Mutating a nanobody against a PAS domain protein

The target is a PAS domain S-box protein from Sulfurimonas, possibly a single domain of it: MEHDNHFEFSANSSKDGIWSYDILKQEFNLSKEWKKRLGFAQDEKLGYFDYLGLIPDENRFDHHNAMHDVLENHSGELEYVHFTIQYPLITKSGEELEIEDIGNIFFNDDKKPVKIAGFHRDITNR

The starting binder is a nanobody (VHH) of 114 residues: QVQLVESGGGLVQAEGSLRLSCLVSGDTFNAYELGWYRQAPGKQREFVARITYFGITDYADSVRGRFTISKDNSKKTLYLQMGSLQPEDTAVYYCRLDGKGSYWGQGTQVTVSS

Computed backbone of the complex, before any changes:
Amino acid sequence: MEHDNHFEFSANSSKDGIWSYDILKQEFNLSKEWKKRLGFAQDEKLGYFDYLGLIPDENRFDHHNAMHDVLENHSGELEYVHFTIQYPLITKSGEELEIEDIGNIFFNDDKKPVKIAGFHRDITNR
Amino acid sequence: QVQLVESGGGLVQAEGSLRLSCLVSGDTFNAYELGWYRQAPGKQREFVARITYFGITDYADSVRGRFTISKDNSKKTLYLQMGSLQPEDTAVYYCRLDGKGSYWGQGTQVTVSS
């Protein structure tokens, strides 16, 4: 329990973008501040595909391809694989952002992915 | 040169089950979002279900718990297992592949009789 959130400790610089997806439970979580920034209501039920819907249509393939490549290139030696990807995102109010998404995909003992966790960093002005 | 061919549609009694298949030909089955949509007469085409390469699935509320989307990468085939069918599920069902563009199948008719 206490050490399974190493990613959250290392993400102290991520003030607003912590996220996770539990693949087995199909449960997607965003930090409250990030959820507000993106334009979702705080009591809104939020799925992973609701977030993906903020990525412009022409960029969704590149996003999926990048994550697919992370999984396909995983050596299988570790219980996780690290990723860093970038993509544009348009908030529900129409604000255009550039996102750096940094995290890990975690595997169970049978080498099947069970969780994704990371943080979204707004890099629009960099 | 992606072609999507749906099959498995037909006439079924209410509360019955049906499995739809969508065979994807060409080089792009590993395109990363696959889905099913449907269109009833006089209505707009609506989302039914979708699946990513990771196996992350999403369903329209009207079918959640009754329909199951799945795929077989070795057969390049997308499936929709439909259970507890109701007359309101009557529609042409289309498979869709989202990659560097959207590709649609020709559709397969599902008719649920009361």

The site is largely helical, with target Y48, F49, F61, H64, M67, H68 and L71 lying alongside strand residues Y21 and Q26. The binder meets it mainly through CDR2, supported by CDR1 and CDR3. Both chains are numbered sequentially, without an antibody numbering scheme. All structures and binding effects here come from computer prediction, not from experiment. Each design adds mutations to the template, meaning the best design so far, and is compared with it.

1. Q: Binder I56 in CDR2 rests against target Y21, Y48 and F49, while G99 in CDR3 only grazes target F61. What does I56F/G99L do? A: The design is inferior by the score, so the starting sequence remains the template. The model cannot place it reliably. Both mutations add bulk, and either might crowd the aromatic surface.

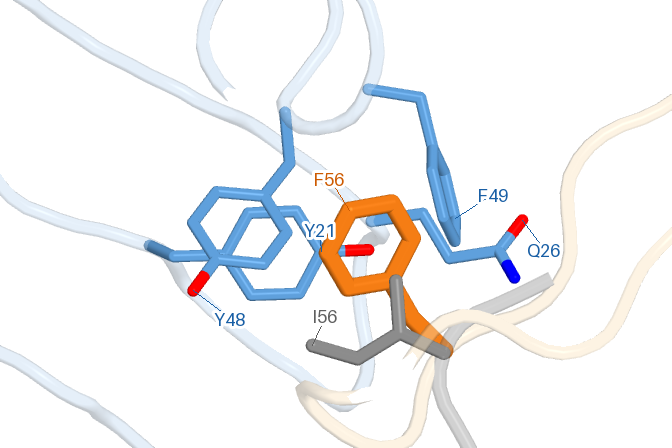
I56F laid onto the template's pose near target Y21, Y48 and F49, with the old side chain gray, the new one orange and target residues blue. These views use one predicted model apiece and draw its polar contacts as dashes; only those that persist from model to model count as bonds in the text.

2. Q: Binder T52 in CDR2 touches target F49, and K100 in CDR3 lies against target F61. How does T52M/K100R fare? A: It is a far better predicted binder and becomes the template. M52 reaches target Y48 and L52 as well as F49. R100 keeps the F61 contact and adds a salt bridge to target D62. Binder Y53 leaves target L71, meets H63 and Y48, and hydrogen-bonds to the latter. Added nonpolar contact and the charge pair may both help, but their shares cannot be separated.

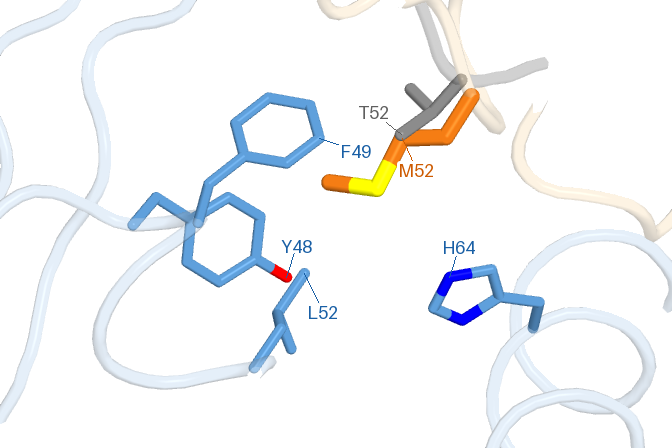
T52M with target Y48, F49, L52 and H64.

3. Q: Binder Y53 in CDR2 now hydrogen-bonds to target Y48 and nestles against Y48, H63, H64 and M67. Binder I56 contacts target Y21, I23, Y48 and F49. What follows from Y53F/I56V? A: The pair is predicted to destabilize the complex greatly and is dropped. No dependable pose emerges. Removing a hydroxyl and shortening a nonpolar side chain look like mild changes, but together they may loosen CDR2 around target Y48.

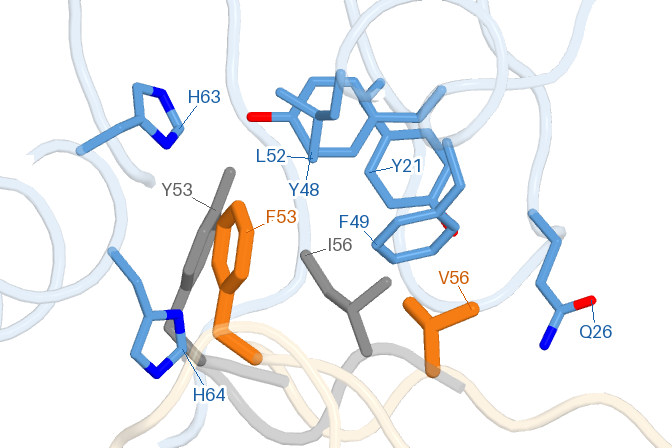
Y53F/I56V with target Y21, Y48, F49, H63 and H64.

4. Q: Binder M52 sits against target Y48, F49 and L52, next to Y53 and its hydrogen bond to Y48. What is the effect of M52R/Y53R? A: The score is about level, and the template stays. The binder shifts: R52 touches only F49, while R53 hydrogen-bonds to target Y48 and H63 and lies along F49 and M67. Binder N30 and A31 gain hydrogen bonds to target H64, and N30 also to N65. These gains may offset the contacts lost by binder R50 with target F49 and by binder F54 with target M67 and I105.

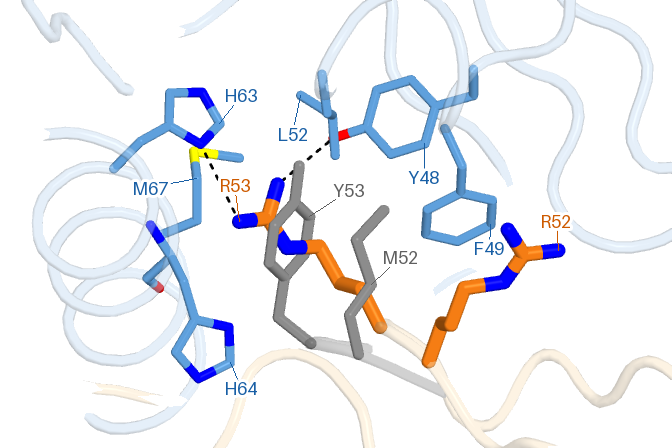
M52R/Y53R with target Y48, F49, H63 and M67.

5. Q: Binder Y53 bridges target Y48 and the helix carrying H64 and M67, and I56 covers target Y21, I23, Y48 and F49. How does Y53L/I56T compare? A: This is a much poorer predicted binder, and it is set aside. Its placement is uncertain. Leucine cannot make the tyrosine's hydrogen bond and threonine offers less nonpolar surface, which together may be too costly on this template.

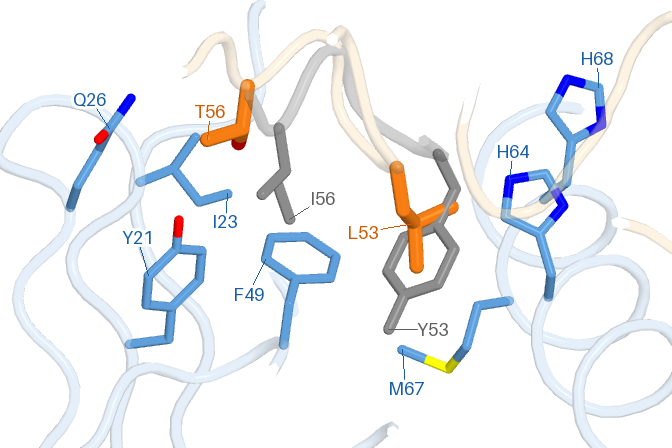
Y53L/I56T with target Y21, F49, H64, M67 and H68.

6. Q: Binder E33 in CDR1 hydrogen-bonds to target H64, and I56 lies among target Y21, I23, Y48 and F49. What happens with E33L/I56N? A: The design is far inferior by the score and is discarded. The model finds no convincing arrangement. L33 cannot keep the side-chain hydrogen bond, and N56 brings an amide to a largely nonpolar patch; either could be responsible.

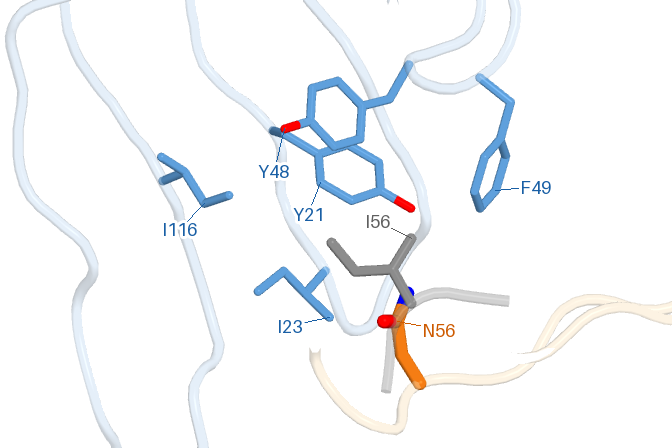
I56N with target Y21, I23, Y48 and F49.

7. Q: Binder L34 in CDR1 has no consistent target contact, whereas M52 meets target Y48, F49 and L52. What does L34K/M52F bring? A: A large predicted destabilization of the complex rules it out. No trustworthy pose is available to explain why. Position 34 usually points into a nanobody's core, where a charge is costly, and a rigid ring at 52 may fit less easily than methionine.

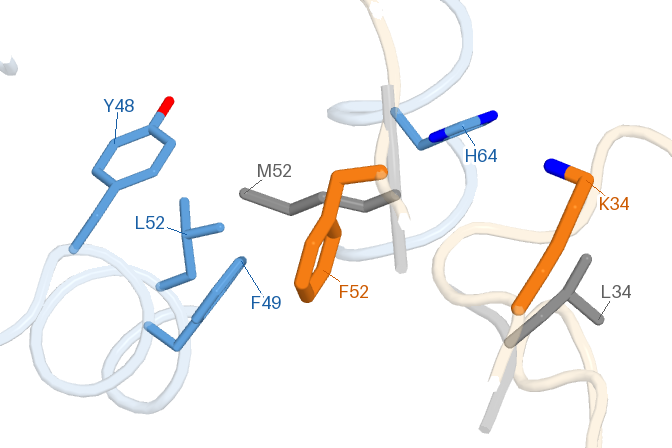
L34K/M52F with target Y48, F49, L52 and H64.

8. Q: Binder Y32 in CDR1 leans on target F61, and M52 on target Y48, F49 and L52. Where does Y32F/M52R stand? A: It is a far poorer predicted binder, leaving the template in place. Its pose is unresolved. R52 is tolerated alongside R53 in design 4, so its effect may depend on its neighbor, or the missing hydroxyl at 32 may matter.

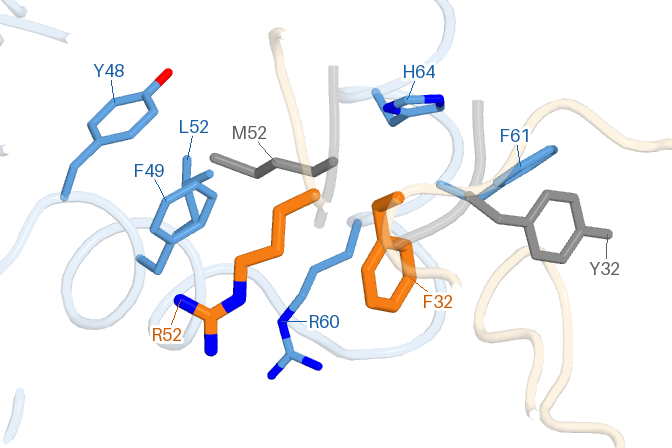
Y32F/M52R with target Y48, F49, R60, F61 and H64.

9. Q: Binder N30 in CDR1 touches target H68, while R100 contacts target F61 and pairs with D62. What comes of N30P/R100T? A: By the score it is greatly inferior, and neither mutation is kept. The binder has no reliable position. Threonine lacks arginine's reach and charge, and proline restricts the CDR1 backbone, so both loops may suffer.

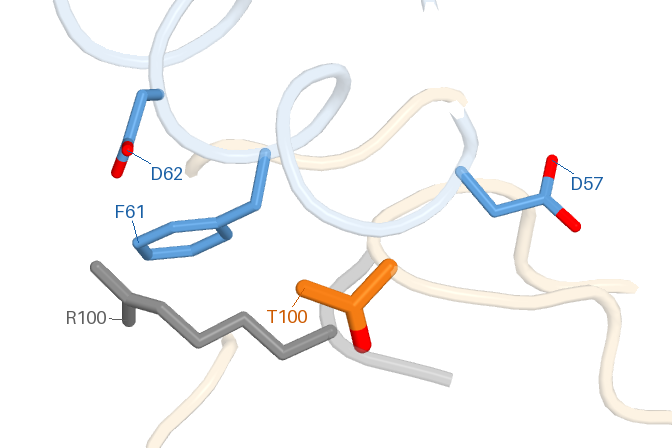
R100T with target D57, F61 and D62.

10. Q: Binder I56 contacts target Y21, I23, Y48 and F49, and the backbone of T57 in CDR2 hydrogen-bonds to target Q26. How does I56M/T57S do? A: It is predicted to destabilize the complex substantially, so the template holds. S57 keeps the backbone bond, but M56 retains only Y21 and Y48. Binder A31 gains a backbone hydrogen bond to target H64, while binder M52 loses target Y48 and the R100 salt bridge opens. Unbranched methionine may fill this aromatic patch less well, though T57S could contribute.

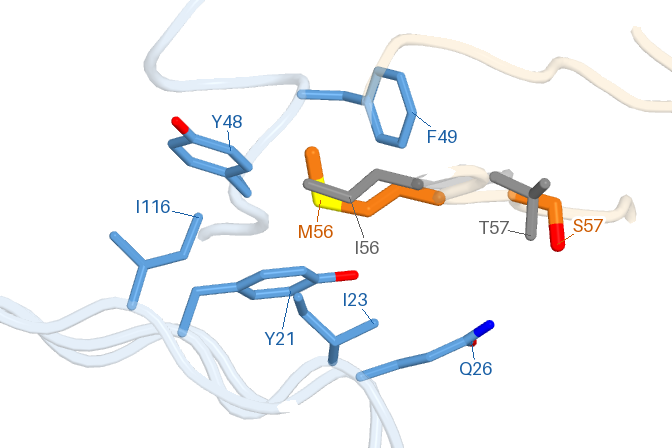
I56M/T57S with target Y21, I23, Q26, Y48 and F49.

11. Q: Binder T57 holds target Q26 through its backbone, and D58 in CDR2 abuts target F49. What is the result of T57D/D58W? A: The design is a much poorer predicted binder and goes no further. The model does not settle on a pose. Tryptophan may be too large beside F49, or aspartate may disturb the backbone facing Q26.

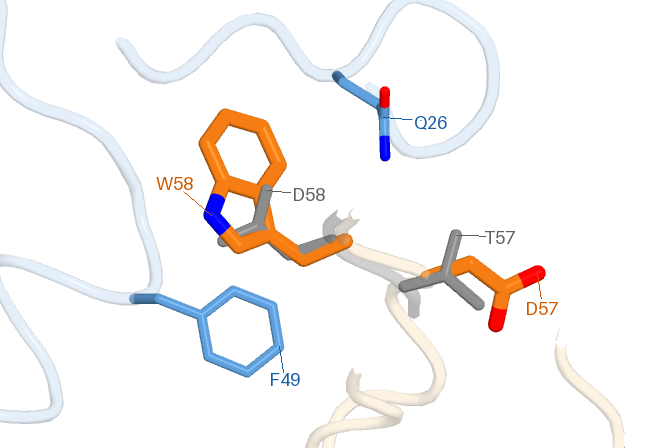
T57D/D58W laid onto the template's pose near target Q26 and F49.

12. Q: Binder Y53 engages target Y48, H63, H64 and M67, and T57 bonds to target Q26. What about Y53K/T57M? A: Far inferior by the score, it is not carried forward. Without a credible pose, the cause is unclear. Positive charge at 53 seems an insufficient explanation, since design 4 accommodates arginine there.

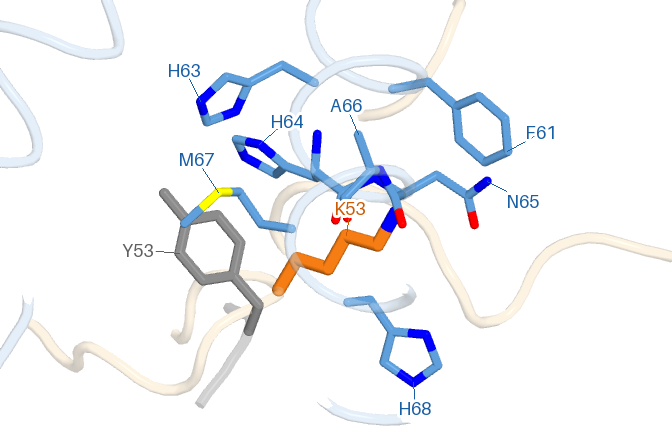
Y53K laid onto the template's pose near target H63, H64, M67 and H68.

13. Q: Binder M52 covers target Y48, F49 and L52, while Y53 hydrogen-bonds to Y48 and touches H63, H64 and M67. How does M52G/Y53L turn out? A: It is predicted to stabilize the complex and becomes the template. G52 only brushes F49, and L53 lies along target H64, M67, H68 and L71. Binder N30 gains hydrogen bonds to target H64 and N65, and the A31 backbone gains one to H64. The R100 salt bridge and the contact of binder I56 with target I23 disappear. Glycine may give the loop room to seat leucine on the helix. That would fit the different outcome of Y53L beside M52 in design 5, although I56T is also present there.

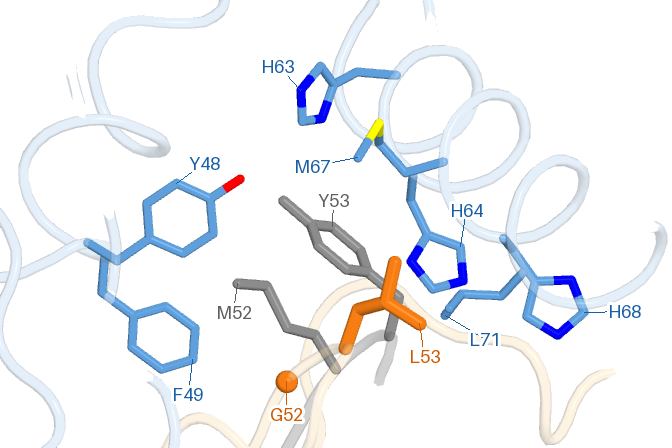
M52G/Y53L with target F49, H64, M67, H68 and L71.

14. Q: Neither binder T28 in CDR1 nor S102 in CDR3 keeps up a contact with the target. What does T28G/S102P do? A: It is a far poorer predicted binder, and the template is unchanged. The new residues also stay off the target, yet binder N30 loses its hydrogen bonds to target H64 and N65, and the T57 backbone loses its bond to target Q26. Altered backbone flexibility may reshape the loops indirectly.

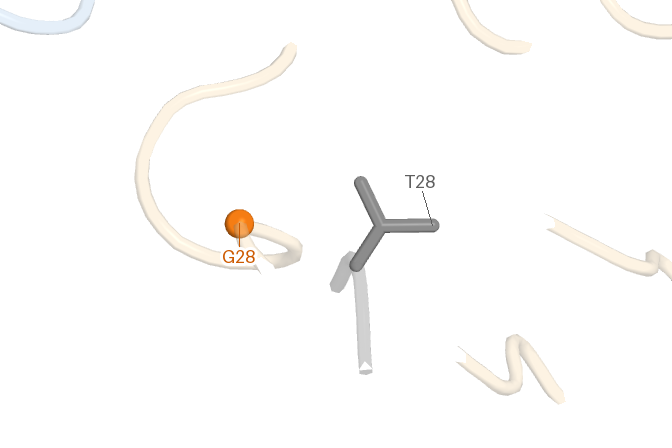
T28G, with no target residue close enough to be drawn.

15. Q: Binder L34 makes no lasting target contact, and I56 rests on target Y21, Y48 and F49. How does L34M/I56T fare? A: The predicted stability is roughly unchanged, so the template is retained. M34 stays off the target. T56 gives up Y48 but still touches Y21 and F49, and it hydrogen-bonds to Y21. The pose moves: binder N30 and A31 lose their bonds to target H64 and N65, while T28 and A31 meet target F61 and the N30 backbone bonds to target H68. The exchanges appear to balance.

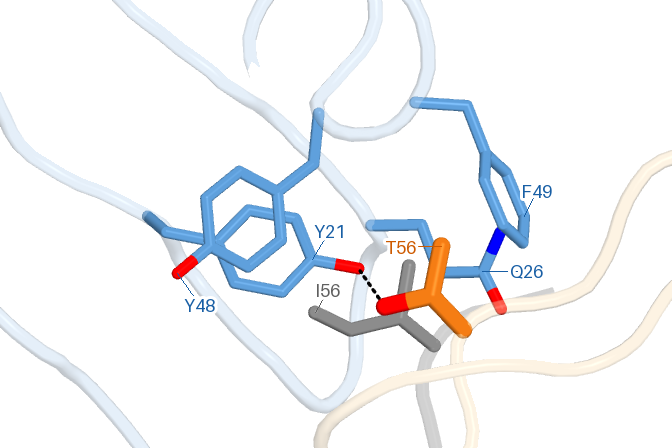
I56T with target Y21, Q26, Y48 and F49.

16. Q: Binder I56 again starts against target Y21, Y48 and F49, with S102 making no steady contact. What happens with I56T/S102P? A: The design is far inferior by the score and is left behind. T56 makes the same contacts as in design 15, and P102 stays off the target. Binder E33 gains a hydrogen bond to target H64 and binder F54 meets target Y48, but N30 and A31 lose their bonds to H64, and binder Y32 leaves target R60. S102P, shared with design 14, is the likelier cause, though it is never tested alone.

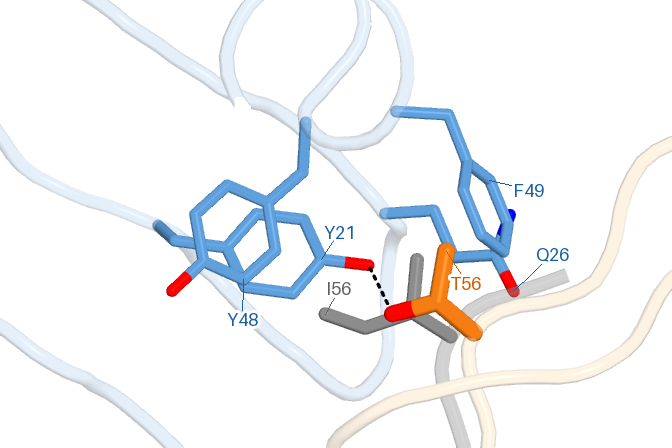
I56T with target Y21, Q26, Y48 and F49.

The best design overall is design 13, which carries T52G/Y53L/K100R relative to the start. It is a far better predicted binder than the starting nanobody, and its interface is modelled with confidence: QVQLVESGGGLVQAEGSLRLSCLVSGDTFNAYELGWYRQAPGKQREFVARIGLFGITDYADSVRGRFTISKDNSKKTLYLQMGSLQPEDTAVYYCRLDGRGSYWGQGTQVTVSS

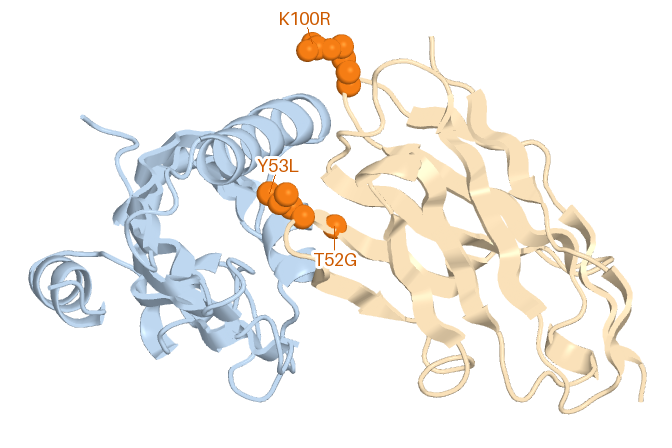
The whole final complex, with the target pale blue, the binder pale orange and side chains that differ from the start as orange spheres.

What does this target want from a binder? The predictions favor a nonpolar CDR2 surface. Binder L53, paired with glycine at 52, covers the helix from target H64 to L71, and aromatic F54 reaches target I23, M67, L71, I105, P113 and I116. Branched I56 suits target Y21, Y48 and F49, with threonine tolerated in only one combination. Binder E33, R50 and D58 also flank F49.

Around this surface, the predictions favor hydrogen bonds from binder N30 and the A31 backbone to the target's H64 and N65 region, and from T57 to target Q26. Aromatic Y32 lies against target R60, F61 and H64. The long side chain of R100 also rests on F61, and needs no salt bridge in the best design.

The predictions disfavor designs with proline at binder 30 or 102, lysine at 34, or large aromatics at 52, 56 or 58. Every mutation comes with a partner, so these warnings apply to combinations, and positions 52 and 53 in particular are best chosen together.